# Substitutions in a minibinder against a TIGR00725 family protein

A tyrosine is the most distinctive residue of this site on the target, a TIGR00725 family protein. Its broad aromatic ring offers a surface for packing, and its hydroxyl can form hydrogen bonds.

Target sequence: MQVAVVGAGEYEETRCNLAREVGRKIAEHGHVLITGGLGGVMEAASEGAREAGGVTVGILPGEKETANRYVSVSIGTGMGHGRNAVIVRSADAVIALPGLYGTLSEIALALKMDKKVIDLGDWNVDGMLKAESPEEAILLAEGKAEARKE

The starting design was a 76-residue minibinder with an acidic N-terminal loop and two main helices.

Starting binder sequence: NNDDDDDDADDDPDFKGLSPKARREITRARHFPLVVPVLLEIGQDALENAGTEEGEKEKKLLASLMPQLMKRMAQQ

The two are predicted to dock like this:
């Protein structure tokens, strides 16, 4: 599967440790990680996936060279804010960690597109699937866990 | 505040010929460039699909997203 991870671009230890574990499990389950390719949650998830030998795709708002060092395939879109739609459309499932307006826009886009959106960020938006752990989030993405709808 | 137009906004070529009110509104919208267009599209779709299952789903989605937007706005 192609699994997108969305969340804050700013570093914070707790959410970045969570993102790293999510990225690791995506790779351990044989899935491709998709992120915005920048910092914070995106970088930590990419790090975790790379450590597990996974493929990491970064979809950048500008040039491909701005990707974090854990991105294995970097896509420069030049689309600025419009790049978030590419992330979501490319995903089979979206895992949302804590974040701000950028993350909320990705959640809204994903739900509008009828994508599977897993809540690991206490978002509590109707239509998301609540996960209590990275492992549960991956199982929900795969359709292998009983959903707790929000 | 009824007057927060500063002269430094006159240097932006995107703002040339705009009234002070228009410049303020566009400047505020720049803080939410990602989420506002998506919310407006959902609202428009809900109106177009009114009375259908799709329209009710879109209304519920919009109603669920707005509190999260307001929460983030209050945190800045």
């Amino acid at each position: 599967m192609q699994v997108a991870v969305v969340g804050a671009g700013e570093y914070e230890e707790t959410r970045c440790n969570l993102a790293r574990e999510v990225g690791r499990k995506i790779a351990e389950h044989g899935h491709v990680l998709i992120t915005g390719g920048l910092g914070g949650v995106m970088e930590a998830a990419s790090e975790g996936a790379r450590e597990a030998g996974g493929v990491t795709v970064g979809i950048l708002p500008g040039e491909k060279e701005t990707a974090n060092r854990y991105v294995s395939v970097s896509i420069g879109t030049g689309m600025g804010h419009g790049r978030n739609a590419v992330i979501v459309r490319s995903a089979d499932a979206v895992i949302a960690l804590p974040g701000l307006y950028g993350t909320l826009s990705e959640i809204a886009l994903a739900l509008k597109m009828d994508k599977k959106v897993i809540d690991l960020g206490d978002w509590n938006v109707d239509g998301m699937l609540k996960a209590e752990s990275p492992e549960e989030a991956i199982l929900l993405a795969e359709g292998k866990a009983e959903a707790r709808k929000e | 505040n009824n007057d927060d137009d500063d002269d430094d906004a006159d240097d932006d070529p995107d703002f040339k010929g705009l009234s002070p009110k228009a410049r303020r509104e566009i400047t505020r919208a720049r803080h939410f460039p990602l989420v506002v267009p998506v919310l407006l599209e959902i609202g428009q779709d809900a109106l177009e699909n009114a009375g259908t299952e799709e329209g009710e789903k879109e209304k519920k989605l919009l109603a669920s997203l707005m509190p999260q937007l307001m929460k983030r706005m209050a945190q800045q």

The tyrosine, target Y101, lies in a helical stretch with G102, L104, S105, A108, L109, L111 and K112. Nearby target loops carry E10, L100, D114, W123, V125 and D126. All structures and binding effects described here were computed, and none is an experimental finding.

Each trial applied one or two substitutions to the parent, meaning the best design up to that point. The first parent was the starting design, whose placement on the target was uncertain.

## Trial 1: V35H and K57M

V35H in the binder's first helix and K57M in its second were together predicted to impair binding. The first put a polar ring in place of a small hydrophobic side chain, and the second removed a positive charge. Neither parent nor variant had a reliable position on the target, so no contact could explain the loss. The pair was dropped.

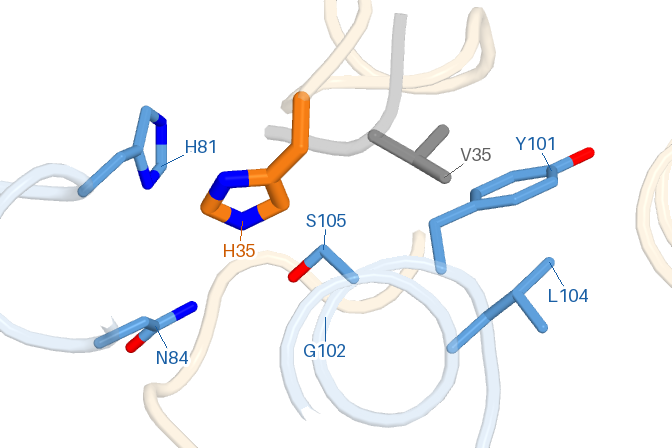
Binder substitution V35H is shown with target H81, Y101, L104 and S105, with the old side chain in gray, the new one in orange and target residues in blue. These views use one predicted model apiece and draw its polar contacts as dashes; the text follows the consensus of the predictions, so the two can differ.

## Trial 2: L61P and L65V

Making L61P and L65V, both in the second helix, gave a predicted loss, and the parent stayed. Proline lacks the backbone NH needed for helical hydrogen bonding, and valine favors helices less than leucine does. A weakened helix was therefore a plausible cause, although the placement remained too uncertain to tie the result to the interface.

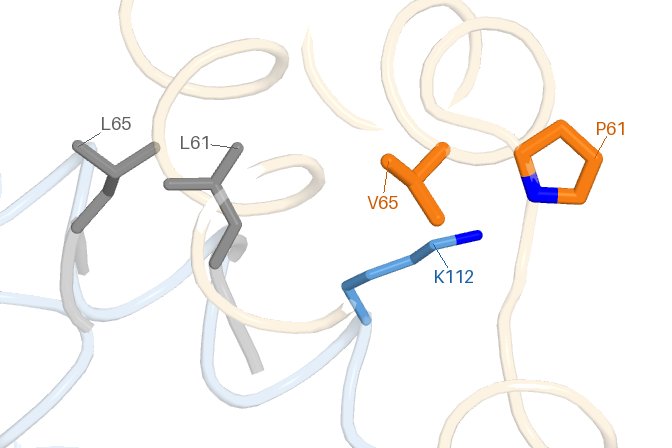
L61P and L65V are shown with target K112, the old binder overlaid on the new pose.

## Trial 3: L65V and M73Q

With L65V paired instead with M73Q, predicted affinity was essentially unchanged, and neither was kept. These second-helix substitutions shortened one hydrophobic side chain and made another polar. The comparison with trial 2 cast suspicion on the proline there, but a binder with no settled pose was a weak test of what either position needed.

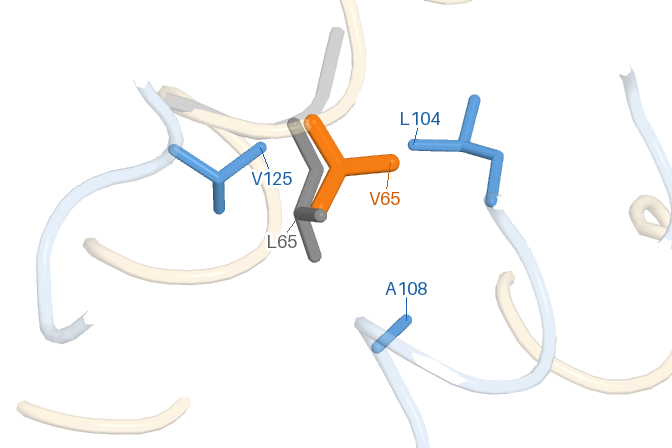
L65V is shown with target L104, A108 and V125.

## Trial 4: V35L and S64V

Predicted affinity decreased with V35L in the first helix and S64V in the second. Both added hydrophobic bulk, and S64V also removed a hydroxyl. The binder still had no dependable placement, leaving the loss without a structural explanation, and the pair was discarded.

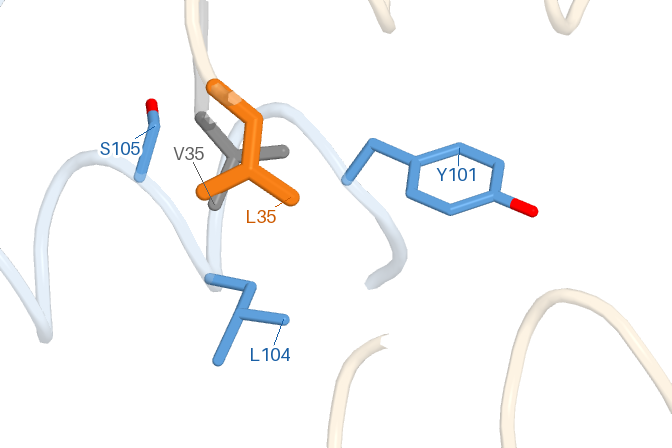
V35L is shown with target Y101, L104 and S105.

## Trial 5: L47K

L47K made no appreciable difference to predicted binding and was not carried forward. Exchanging a hydrophobic side chain for a charged one in the first helix left the binder's position as uncertain as before.

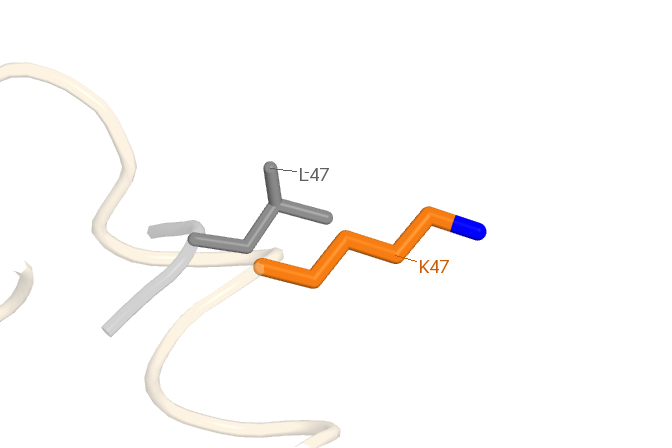
L47K is shown, with no target residue near enough to draw.

## Trial 6: P37S

P37S produced a large predicted gain, and this variant became the parent. The binder now had a credible pose, yet S37, in the first helix, made no persistent contact with the target, so the benefit was probably indirect. Proline tends to kink a helix, whereas serine restores a backbone hydrogen-bond donor. The substitution may have let this helix present neighboring side chains to the target in a more regular arrangement.

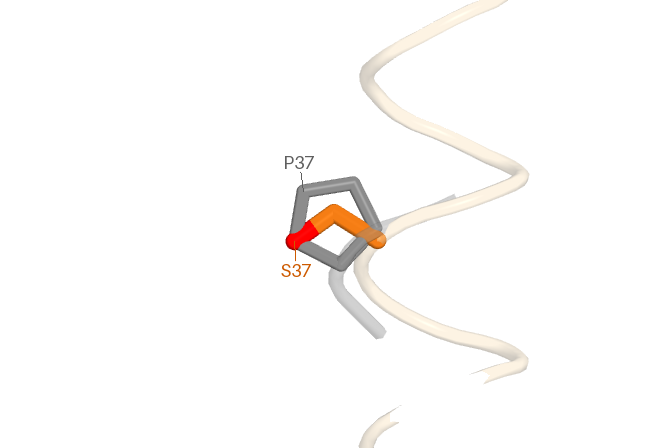
P37S is shown, with no target residue within drawing range.

## Trial 7: D10I and P67K

D10I in the N-terminal loop and P67K in the second helix were predicted to improve binding, and both were carried forward. Neither position touched the target consistently, before or after. The pose shifted: binder Q68 lost its packing against target L104 and its hydrogen bond to the W123 backbone, while binder R72 left target Y101.

These lost contacts did not explain a gain. Removing another helical proline may have helped, as in trial 6, but its effect could not be separated from that of D10I.

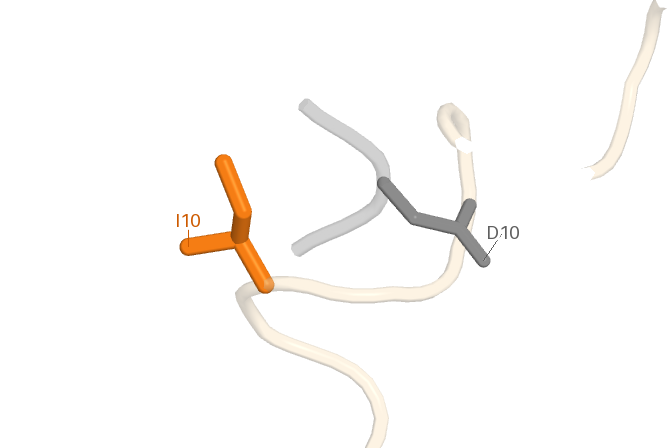
D10I is shown with the old binder overlaid on the new pose and no target residue close enough to draw.

## Trial 8: S64T and L69I

The second-helix substitutions S64T and L69I brought a large predicted loss and were rejected. Binder S64 had rested against target D126 and hydrogen-bonded to its backbone; T64 packed against V125 and D126 but lost that bond. Binder L69 had lain against target Y101 and L104, whereas I69 only grazed L104.

The pose also moved. Binder V38 gained target L109, binder L61 reached target K112, and binder Q76 hydrogen-bonded to Y101. Meanwhile, binder E41 lost its packing and salt bridge with K112, and binder L65 left target V125. Both new side chains branch next to the backbone, which may have suited this closely fitted helix poorly despite their similarity to the originals.

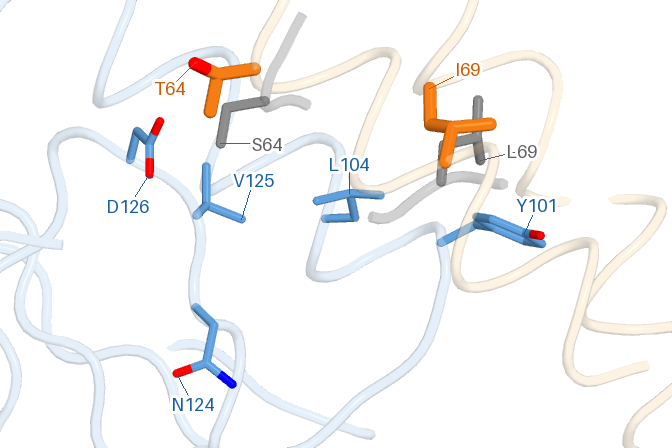
S64T and L69I are shown with target Y101, L104, V125 and D126.

## Trial 9: P33M and V35A

Predicted affinity increased with P33M and V35A in the first helix, and the variant became the parent. Position 33 had no lasting target contact as either residue. Binder V35 had touched target Y101, L104 and S105, while the smaller A35 touched only S105.

As the pose shifted, binder L34 came against S105 and binder V38 against target L109. Salt bridges from binder R24 to target E10 and from binder E41 to target K112 were lost, along with E41's packing. A smaller residue at 35 may have let the helix seat better, and replacing the proline may have improved its shape. The trial could not apportion the credit.

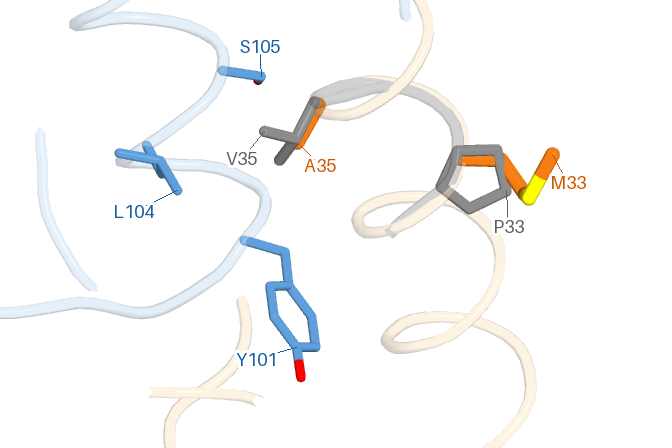
V35A and P33M are shown with target Y101, L104 and S105.

## Trial 10: R24F and K57S

R24F in the first helix and K57S in the second left predicted affinity about level, so the parent stood. Binder R24 had only brushed target E10, and F24 packed against it. Shortening K57 to serine removed its salt bridge with target D114 and left no steady contact. Either both changes mattered little or they offset each other.

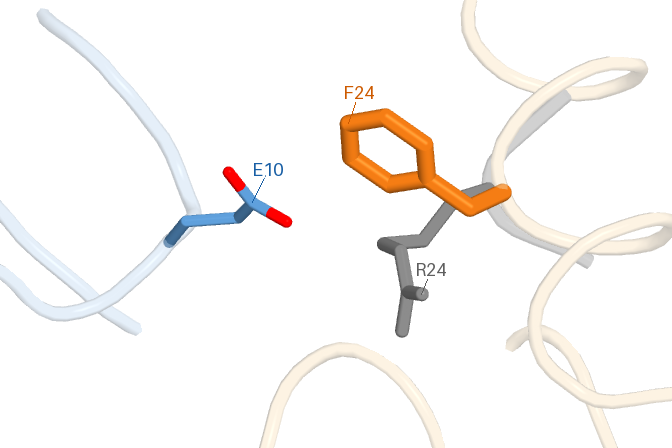
R24F is shown with target E10.

## Trial 11: D5E

The loop substitution D5E was neutral for predicted binding and was not retained. Binder D5 had packed against target L100, while the longer E5 lay near target E10, bringing negative charges together. The lack of a clear penalty suggested that this loop could accommodate the repulsion, perhaps through flexibility and exposure to water.

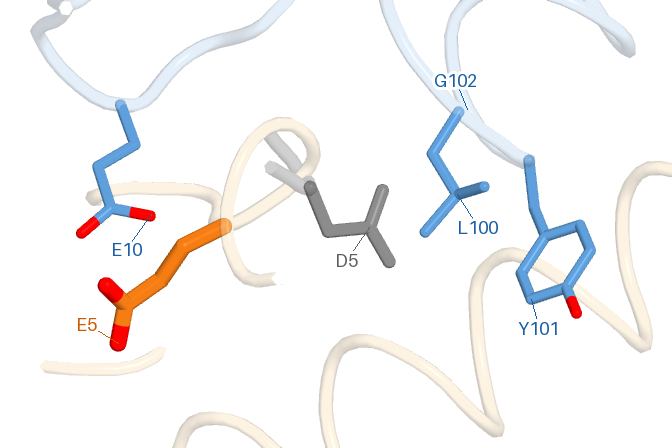
D5E is shown with target E10, L100, Y101 and G102.

## Trial 12: D8E

D8E, in the same loop, gave neither a predicted gain nor a loss, and the parent was kept. Binder D8 had made only glancing contact with target L38 and H81. With its extra methylene, E8 packed against target P61 and formed a salt bridge with target R83. The charges were complementary, but the cost of ordering a loop and shedding water may have cancelled the benefit.

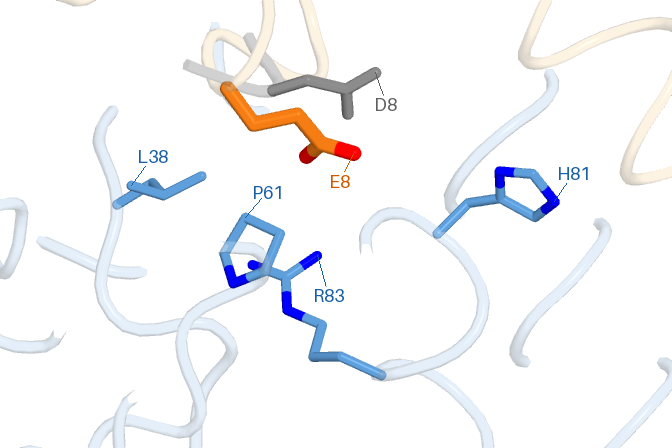
D8E is shown with target L38, P61, H81 and R83.

## Trial 13: V38W

V38W in the first helix was predicted to impair binding and was discarded. Binder V38 had fitted against target A108 and L109. Tryptophan kept L109 and reached S105 and K112, but lost A108. Because this substitution was tested alone, the loss belonged to position 38. The large ring probably spread across the target helix without fitting the spot that valine had filled.

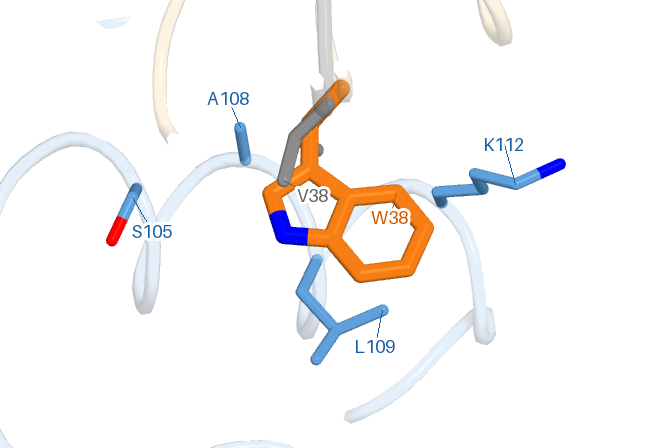
V38W is shown with target S105, A108, L109 and K112.

## Trial 14: L65E and L69F

Predicted affinity decreased sharply with L65E and L69F in the second helix, and neither was kept. Binder L65 had packed against target A108 and V125. E65 kept both and added L104 and a hydrogen bond to the A108 backbone, but placed an acidic group among hydrophobic side chains. F69 touched target Y101 and L104, as leucine had.

Elsewhere, binder A35 lost target S105 and binder V38 lost A108. New loop contacts did not compensate: binder D3 and D8 formed salt bridges with target R15 and R83, respectively, and binder D11 touched target T66. Burying the glutamate's charge was a likely cost, although the bulkier F69 may also have disturbed the fit.

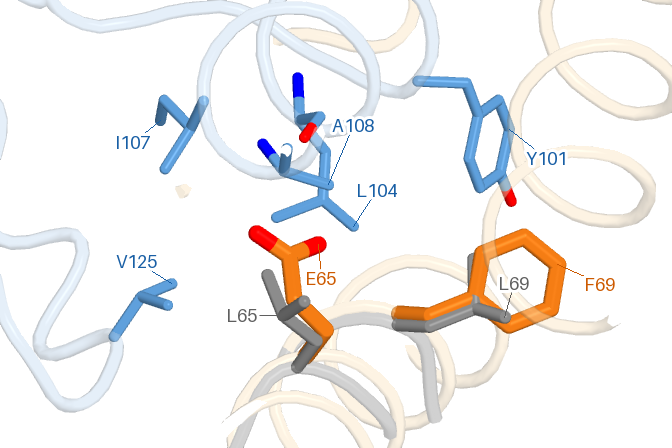
L65E and L69F are shown with target Y101, L104, A108 and V125.

## Trial 15: A35V and E41L

A35V and E41L, both in the first helix, led to a predicted loss and were dropped. Valine restored contact with target Y101 and L104 in addition to S105, and L41 packed against target K112, which E41 had scarcely reached. More contact thus did not mean better predicted binding. The result agreed with trial 9 in favoring alanine at 35, though removing a negative charge near K112 could also have contributed.

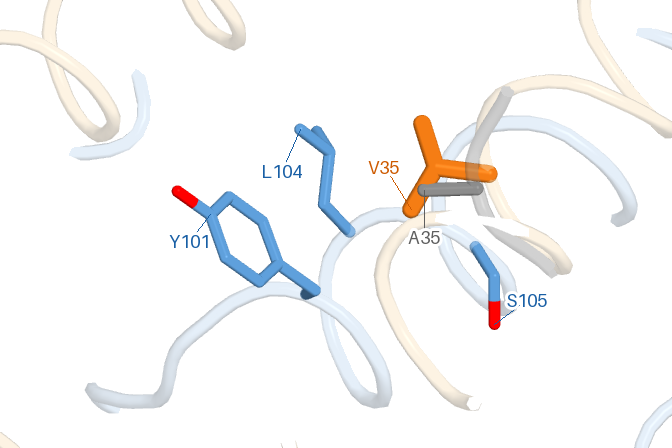
A35V is shown with target Y101, L104 and S105.

## Trial 16: D5N and D45E

After D5N in the loop and D45E in the first helix, predicted binding stayed much the same, as did the parent. Binder N5 gave up the aspartate's packing against target L100 and only skimmed G9. Binder E45 preserved the salt bridge that D45 had made with target K112, suggesting that the flexible lysine could pair with an acid of either length.

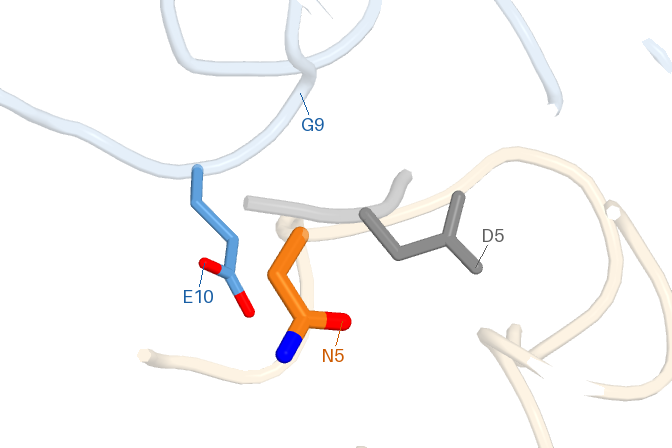
D5N is shown with target G9 and E10, the old binder overlaid on the new pose.

## Trial 17: D7L and E41Q

D7L in the loop and E41Q in the first helix had no clear effect on predicted affinity and were not adopted. Binder D7's faint contacts with target G9 and L38 disappeared with leucine. Q41 remained at the fringe of target K112, like E41. The charge at 41 therefore seemed dispensable in this parent, making its removal a less likely explanation for trial 15.

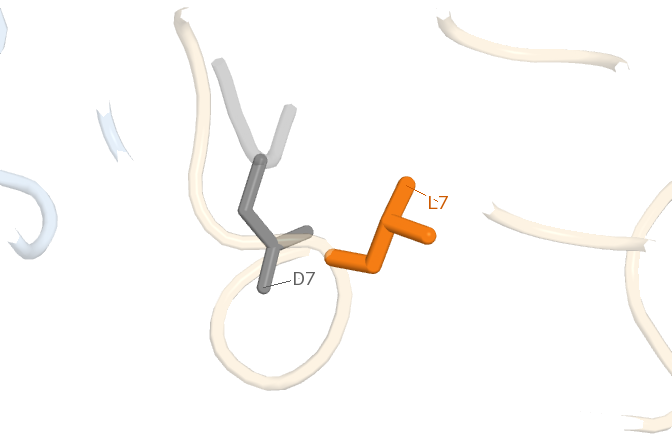
D7L is shown, with no target residue near enough to include.

## Trial 18: L34I and A35D

L34I and A35D, neighbors in the first helix, were predicted to impair binding severely and were rejected. Binder L34 had packed against target H81 and S105, but I34 kept only H81. D35 extended beyond alanine's contact with S105 to Y101 and L104, and hydrogen-bonded to the S105 backbone. Binder D3 also gained a salt bridge with target R15.

As in trial 14, a new hydrogen bond may have been poor payment for an acid pressed against a largely nonpolar surface. The altered branching at 34 could have shared the blame.

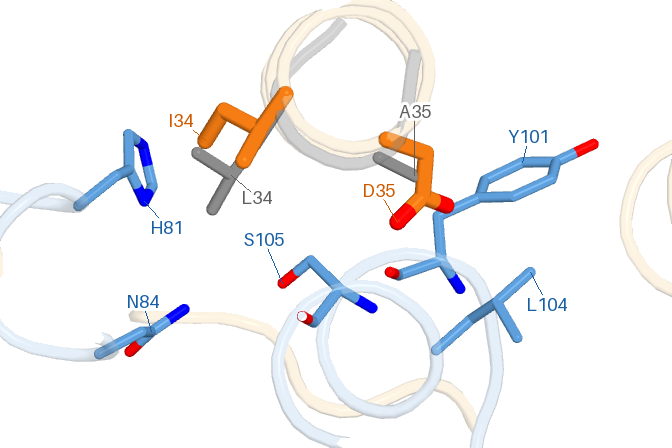
A35D and L34I are shown with target H81, Y101, L104 and S105.

## The resulting design

The best design overall came from trial 9 and carried D10I, P33M, V35A, P37S and P67K. It showed a large predicted gain over the start and had a confidently modelled interface.

Final binder sequence: NNDDDDDDAIDDPDFKGLSPKARREITRARHFMLAVSVLLEIGQDALENAGTEEGEKEKKLLASLMKQLMKRMAQQ

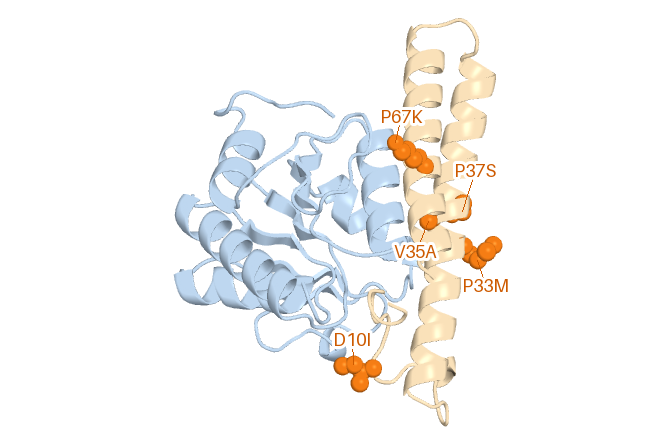
The whole final complex is shown with the target in pale blue, the binder in pale orange and the side chains that differ from the start as orange spheres.

## What this target wants from a binder

The predictions favored two helices packed along the target surface from Y101 to K112. Binder R28, H31, F32, L69 and M73 surrounded Y101, although the first three were never varied. On the first helix, the preferred arrangement was leucine at 34 against target H81 and S105, a small alanine at 35 against S105, and a compact valine at 38 against A108 and L109. Binder I42 packed against target K112, while an acid at 45 paired with its charge.

On the second helix, the predictions favored leucines at 65, against target A108 and V125, and at 69, against Y101 and L104, with serine at 64 hydrogen-bonding to the D126 backbone. Binder L61 covered target L111, and binder Q68 and R72 met target W123. Most of these preferences rested on paired substitutions or modelled contacts rather than isolated tests.

The changes to avoid, on these predictions, were acids at 35 or 65, extra bulk at 35 or 38, and branching next to the backbone at 34, 64 or 69. Adjusting peripheral loop contacts and salt bridges offered little. Helical prolines were also best avoided: every predicted gain included the removal of one, at a position that afterward had no steady contact with the target.